User: The target is a 2'-5' RNA ligase family protein from Dyadobacter.

Target sequence: MSDTIFPVQPGRMCEYLLILSPDKEVKDETMRIKRIYKEKYNCWNADRSYPHFTLAYSFLNENEQDEFVGYLDEVARLTDPFLVELHKFERFASSTIYMDVVNKEPITKIAVLVKEKAGHLMKTYQKTKPEFIQNPHLTIATRMRKDQFELAWSEWQSVAIQYDFEAIDMTLLKKPEGGRRYETVKIFTFSGK

Starting minibinder: NDDDDDSWFNIEFMEKLYQKLEKALKGDDDGDLSPEETKEIIERLNRYYDMQDIEIDDDLEER

Predicted starting complex, target first:
């Protein structure tokens, strides 16, 4: 066997995003609302954004991906399925409107476990620090201009909603540095074992 | 441990970063930030915005 000429690649730097996906019903309702924001408030990108709940963020080389996946497998094995409830709209600054999660603890517990098991790996690059969620939320529109925001918030801040779904898995996504689109690395089923 | 505290995304913390940046951009000396600190805050806020506005492959849309 000859030594093959393939150089060892150092791997690409990627943005890794761990998310919950809503079930189909909540996803569809979220997309309906995002389309209203596009059409009524000129939030042009709202309906191109995938509905999700961010759990954690890390900037890692792809060479570290298999190790990271291994830690996330452990997290999923320690997590029971749980209910997610969305009862009201909330805001960040004058730029973002989102749906707030009523019972945050099951989601923040996942973030705590990810930080405990994988945090050392996720801190490999000092310039880009990992993020772990404390305020779970489902964004409707972000990067709004102040005039767009004020109109939308005036109309939506008092709207009552009552959406829920059972969270049964989490998904690791990655996007190469400079890329546009996230791709799925792995879906981790919550087993509670 | 202070790095661990910085790793938690908290809405109140992000609001404080937003306010600090607004003061710096208006030239308010009370919000005095170095150019390096300003760049770091901008990068953190942009990452927050980018995490909320993602495009994905079709696999998740079937779920």
């Amino acid at each position: 066997m000859s030594d093959t000429i393939f150089p060892v690649q150092p791997g690409r730097m990627c943005e890794y995003l761990l998310i919950l996906s809503p079930d189909k019903e909540v996803k569809d309702e979220t997309m309906r609302i995002k389309r209203i924001y596009k059409e009524k408030y000129n939030c042009w990108n709202a309906d191109r954004s995938y509905p999700h709940f961010t759990l954690a963020y890390s900037f890692l080389n792809e060479n570290e991906q298999d190790e990271f996946v291994g830690y996330l497998d452990e997290v999923a094995r320690l997590t029971d399925p749980f209910l997610v409830e969305l009862h009201k709209f909330e805001r960040f600054a004058s730029s973002t409107i989102y749906m707030d999660v009523v019972n945050k603890e099951p989601i923040t517990k996942i973030a705590v476990l990810v930080k405990e098991k994988a945090g050392h790996l996720m801190k490999t690059y000092q310039k880009t620090k990992p993020e772990f969620i404390q305020n779970p939320h489902l964004t409707i529109a972000t990067r709004m201009r102040k005039d767009q925001f004020e109109l939308a918030w005036s109309e939506w801040q008092s709207v009552a909603i009552q959406y829920d779904f059972e969270a049964i898995d989490m998904t690791l996504l990655k996007k190469p540095e400079g890329g546009r689109r996230y791709e799925t690395v792995k879906i981790f089923t919550f087993s509670g074992k | 441990n202070d790095d661990d505290d910085d790793s938690w995304f908290n809405i109140e913390f992000m609001e404080k970063l937003y306010q600090k940046l607004e003061k710096a951009l208006k030239g308010d000396d009370d919000g005095d930030l170095s150019p390096e600190e300003t760049k770091e805050i901008i990068e953190r806020l942009n990452r927050y915005y980018d995490m909320q506005d993602i495009e994905i492959d079709d696999d998740l849309e079937e779920r």

Advisor: Every structure and outcome here is computed by a prediction model, and none is confirmed by experiment.

User: The binder's I11, in its first helix, touches the target's N135 and makes a backbone hydrogen bond to it. Does I11L weaken the predicted interaction?

Advisor: No, the predicted interaction tightens, and this becomes the best design so far. Leucine keeps both contacts and also reaches the target's Y98 and H137, probably because branching farther from the backbone suits those rings. The binder's Y48 also gains a hydrogen bond to H137.

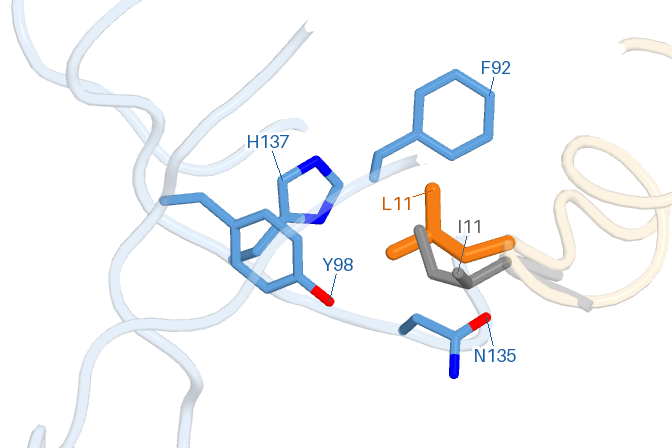
I11L beside the target's Y98, N135 and H137, with the old side chain gray, the new one orange and target residues blue. Dashes in these pictures mark polar contacts in a single prediction; the discussion ignores those that don't recur across predictions.

User: The binder's loop residue S7 pairs backbones with the target's F132, while L60 rests on the target's Y50 and T171. Which way would S7T with L60M move binding?

Advisor: In neither direction, by prediction, so neither is kept. Threonine adds contact with the target's P130 and a hydrogen bond to K115, and methionine keeps leucine's partners. The extra contacts bring no evident net benefit.

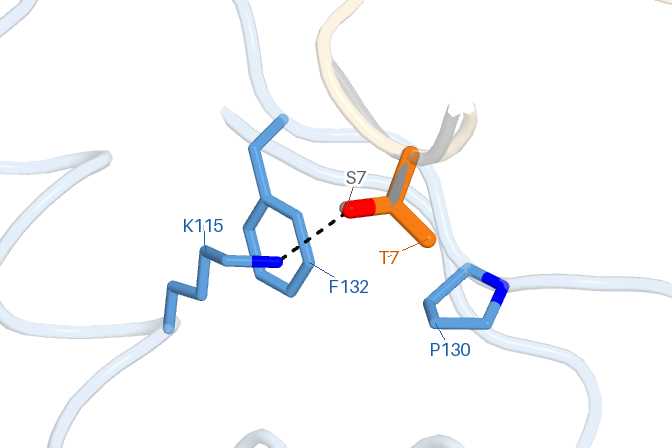
S7T with the target's K115, P130 and F132.

User: The binder's W8 nestles among the target's A111, V112, K115, F132 and Q134, and R44 forms a salt bridge with the target's E131. Is W8F with R44E an improvement or a regression?

Advisor: A large predicted regression. Phenylalanine leaves tryptophan's site and touches only E131, while the new glutamate puts like charges together. The binder's S7 also loses its backbone pairing. Lost burial and repulsion could both contribute.

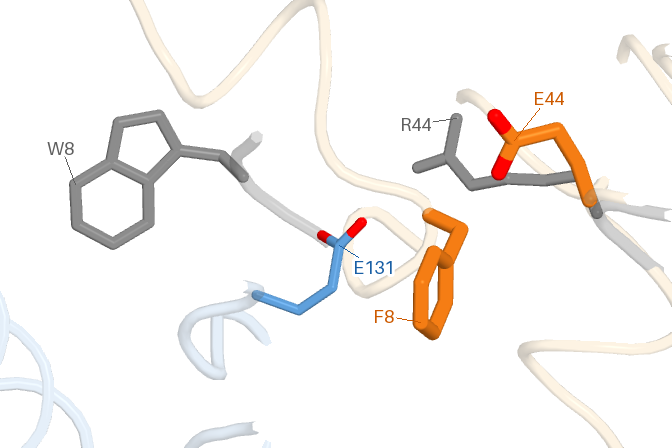
W8F and R44E near the target's E131, with the old binder laid onto the new pose.

User: The binder's Y49, in the second helix, contacts the target's F92, S95 and R143, hydrogen bonding to S95. Its D57 hydrogen bonds to the backbone of the target's Y182 and T184. Is Y49G with D57A a stronger binder?

Advisor: No, it is predicted to be much weaker. The model cannot place this variant reliably, so its contacts are unknown. Losing the ring, loosening the helix with glycine or removing the aspartate could each matter.

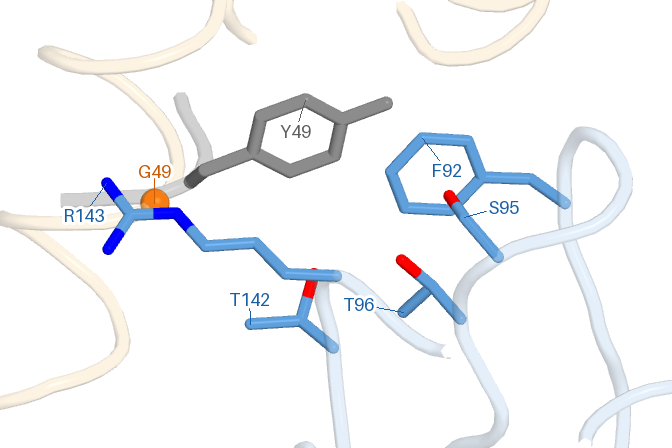
Y49G with the target's F92, S95 and R143.

User: The binder's loop residue I56 lies against the target's Y50, with a backbone hydrogen bond to R181. Is I56S tighter, looser or the same?

Advisor: Much looser, as modelled. Serine keeps the backbone bond but loses Y50, which suggests that this ring needs a nonpolar partner.

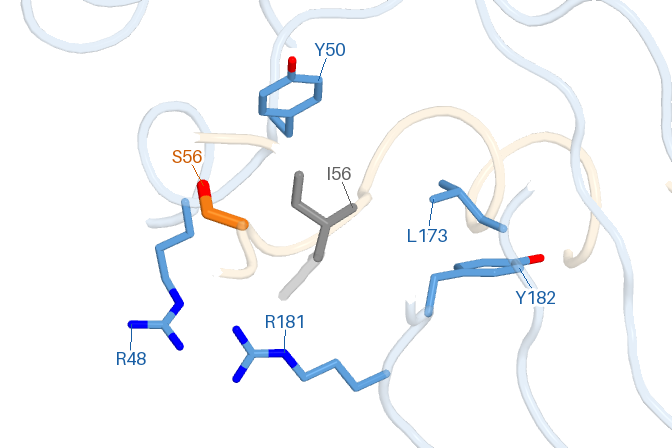
I56S with the target's Y50, R181 and Y182.

User: The binder's Y49 hydrogen bonds to the target's S95, and its terminal R63 forms a salt bridge with the target's D169. Does Y49F with R63H disrupt association?

Advisor: Yes, the predicted association suffers. Phenylalanine keeps the ring contacts but has no hydroxyl for S95, and histidine trades the salt bridge for contact with the target's I187. This variant alone cannot separate the two losses.

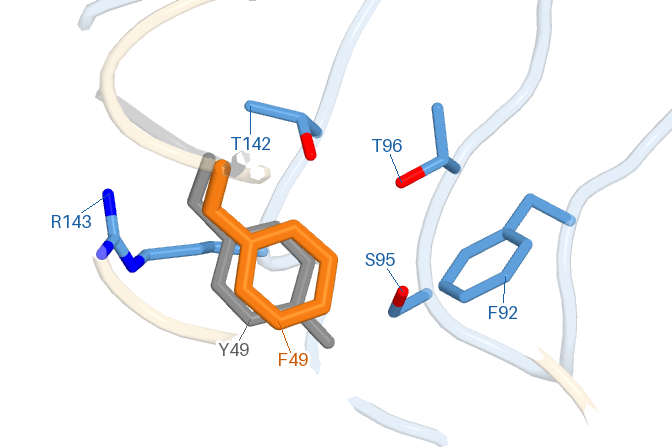
Y49F with the target's F92, S95 and R143.

User: Back to the binder's I56, against the target's Y50. Does I56D weaken the interaction?

Advisor: Yes, the prediction is far weaker. Aspartate loses Y50 and only grazes the target's R181, forming no salt bridge. As with serine, a polar group seems a poor replacement for hydrophobic contact.

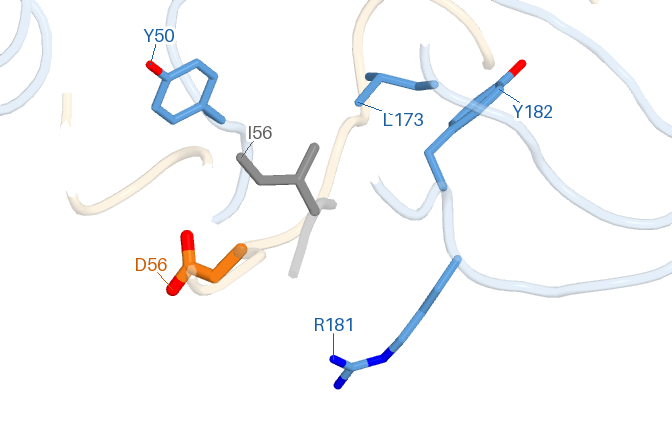
I56D with the target's Y50 and R181.

User: The binder's Y48 touches the target's F92 and hydrogen bonds to H137. Where would Y48W move binding?

Advisor: Downward, in the prediction. Tryptophan touches both residues but loses the hydrogen bond. The binder's L11 also loses H137, and its L45 loses F92, so the larger ring may crowd its neighbors.

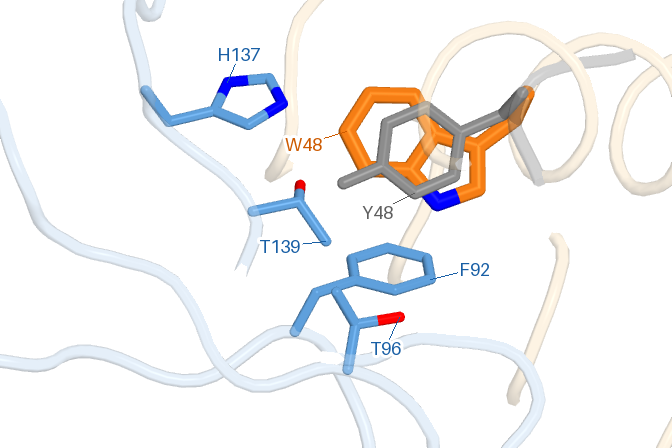
Y48W with the target's F92 and H137.

User: The binder's F9 pairs backbones with the target's F132 and Q134 and touches I133. Its R47 meets the target's Y57 and T128 and forms a salt bridge with E131. Is F9S with R47Y an improvement or a regression?

Advisor: A large computed regression. Serine still touches I133 and hydrogen bonds to E131 and F132, but the backbone pairing is gone. Tyrosine keeps only T128. A shifted loop and the missing positive charge are both plausible causes.

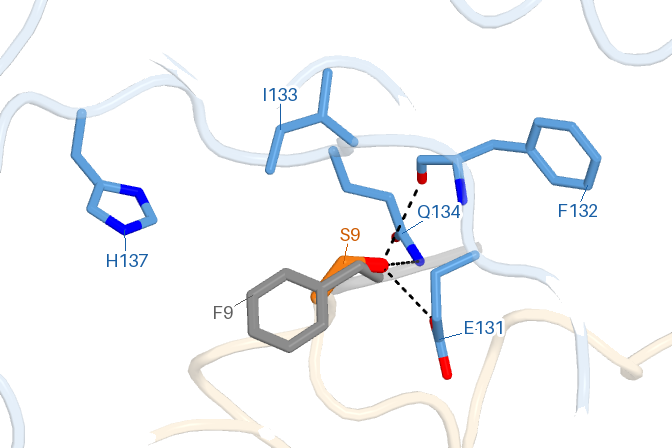
F9S with the target's E131, F132, I133 and Q134.

User: The binder's Y49 sits against the target's F92, S95 and R143. Its E55 forms salt bridges with the target's R48 and R180 and pairs backbones with Y182. Is Y49I with E55Y stronger?

Advisor: No, it is expected to bind far more weakly. Isoleucine retains only R143. The new tyrosine keeps the backbone pairing and touches the target's R48 and S49, but cannot balance the arginines' charge. Either loss could be responsible.

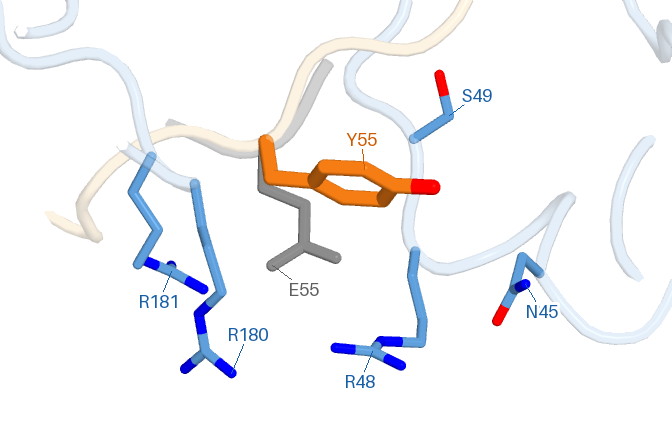
E55Y with the target's R48, S49 and R180.

User: The binder's M14 touches the target's F92, while M51 contacts the target's L17 and Y57, with a backbone hydrogen bond to H52. What is the verdict on M14I with M51A?

Advisor: Looser, by prediction. Isoleucine still meets F92, but alanine keeps only the backbone bond. The space left by M51 is a likely cause, though neither substitution is isolated.

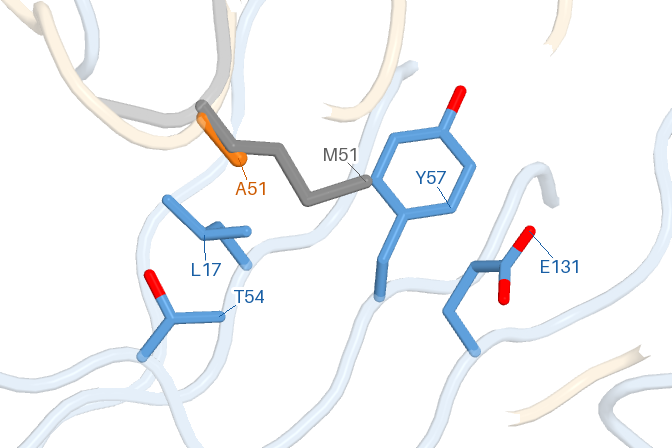
M51A with the target's L17 and Y57.

User: The binder's E15 touches the target's A93 and hydrogen bonds to its backbone. Does E15R disrupt association?

Advisor: Yes, the modelled association weakens. Arginine loses A93 and only brushes the target's R91 and F92. It probably cannot replace glutamate as a hydrogen bond acceptor, and R91 may repel it.

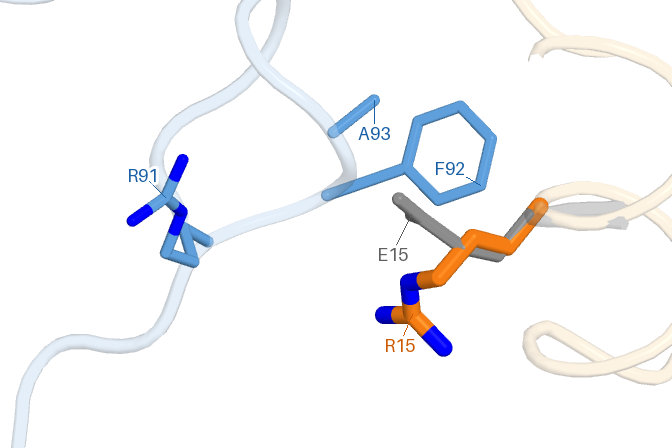
E15R with the target's R91, F92 and A93.

User: The binder's N46 hydrogen bonds to the target's R143. Does N46D weaken the interaction?

Advisor: No, the predicted interaction is essentially unaffected, and N46 stays. Aspartate forms a salt bridge with R143, which perhaps adds little because the binder's D50 already pairs with that arginine.

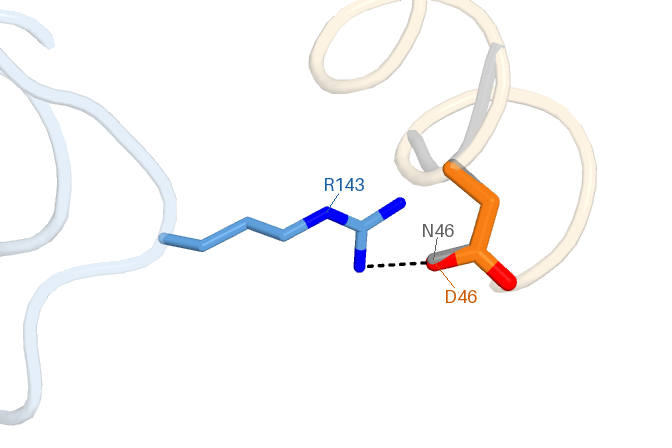
N46D with the target's R143.

User: The binder's L45 touches the target's F92, and R63 pairs with the target's D169. Which way would L45A with R63P move binding?

Advisor: Sharply downward, as computed. Neither new residue holds a steady target contact, and the binder's L11 loses the target's N135 and H137. L45 may brace the helices around F92, although an effect of proline cannot be excluded.

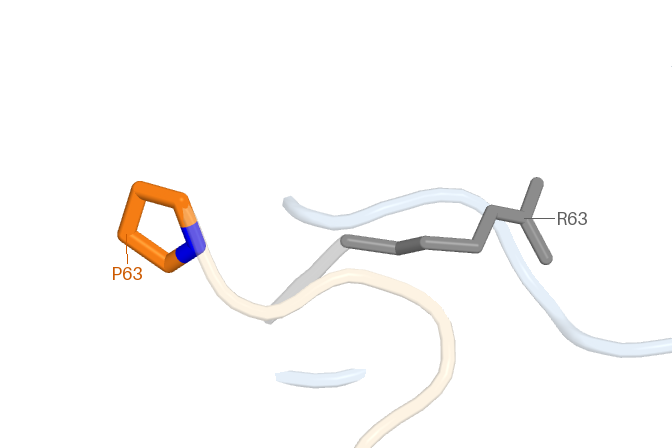
R63P, with the old binder laid onto the new pose and no target residue close enough to draw.

User: The binder's R63 has that salt bridge to the target's D169. Is R63N alone an improvement or a regression?

Advisor: Neither: it is predicted to perform on par and is not kept. Asparagine makes no lasting contact, so the bridge looks dispensable. That points toward Y49F and L45A in the earlier pairs, without proving their roles.

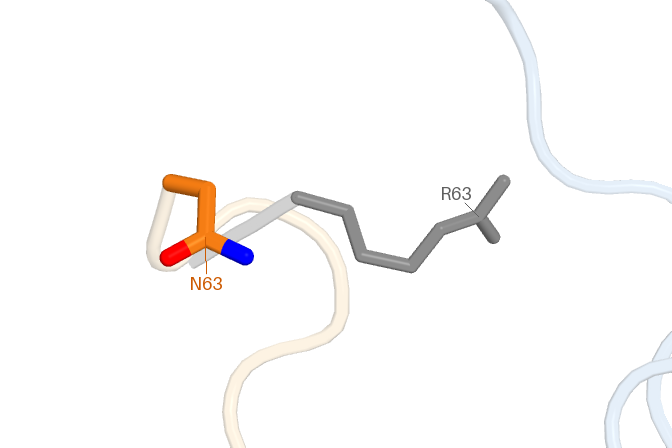
R63N, with the old binder laid onto the new pose and no target residue near enough to show.

User: The binder's F9 touches the target's I133 and pairs with the neighboring backbone, while I56 rests on the target's Y50. Is F9L with I56V stronger?

Advisor: Yes, it is predicted to be stronger, and both substitutions join I11L in the best design so far. Each keeps the old contacts, and the binder's L60 gains the target's L173. Smaller nonpolar side chains may settle more easily, but the contacts do not clearly explain the gain or show which substitution supplies it.

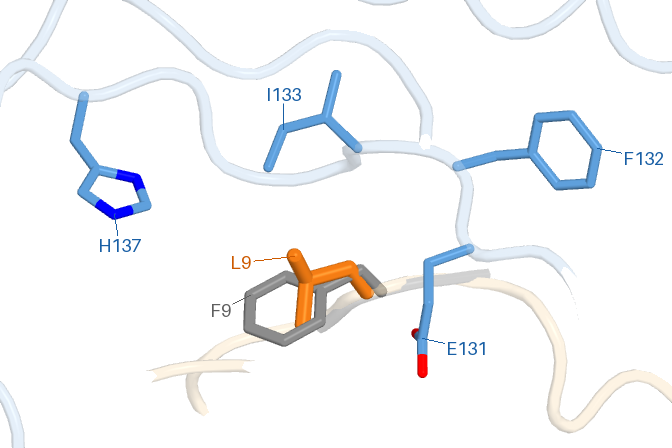
F9L with the target's F132, I133 and H137.

User: The binder's M14 touches the target's F92. Is M14F tighter, looser or the same?

Advisor: About the same in the prediction, so M14 stays. Phenylalanine also meets F92, suggesting that either hydrophobic side chain serves.

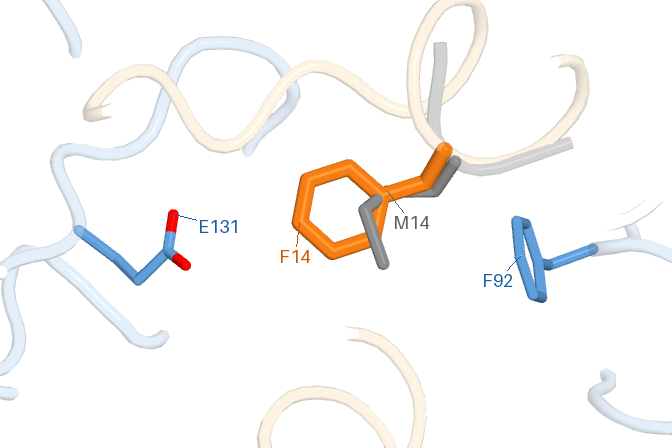
M14F with the target's F92 and E131.

User: Which design is best overall?

Advisor: The one carrying F9L, I11L and I56V, whose interface is confidently modelled and whose predicted binding is far better than the starting design's.

Final sequence: NDDDDDSWLNLEFMEKLYQKLEKALKGDDDGDLSPEETKEIIERLNRYYDMQDIEVDDDLEER

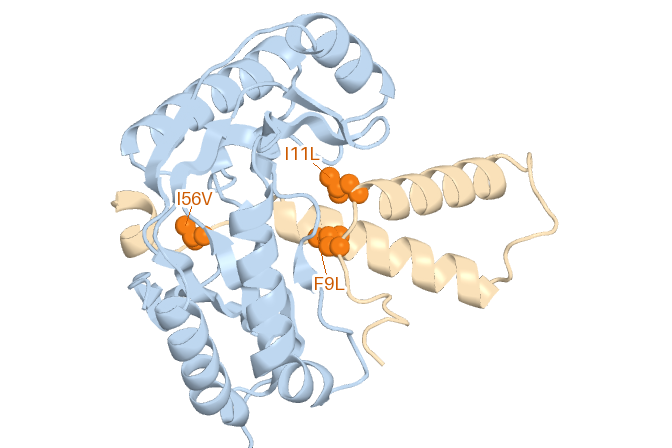
The final complex, with the target pale blue, the binder pale orange and the side chains that differ from the start as orange spheres.

User: What does this target want from a binder?

Advisor: The predictions favor well-fitted nonpolar side chains supported by backbone pairing. Binder position 11 prefers leucine to isoleucine against the target's Y98, N135 and H137. Position 56 needs a nonpolar residue against the target's Y50, and valine there works well alongside leucine at 9. The binder's Y48 and E15 appear to supply useful hydrogen bonds to the target's H137 and A93.

Paired substitutions suggest, less firmly, keeping the binder's W8, L45, Y49 and M51 for packing, R44 and R47 beside the target's E131, and E55 beside the target's R48 and R180. Binder positions 14, 46 and 63 tolerate some change.

The predictions argue against serine or aspartate at binder position 56, tryptophan at 48 and arginine at 15, and against counting on an extra hydrogen bond or salt bridge alone to improve a design.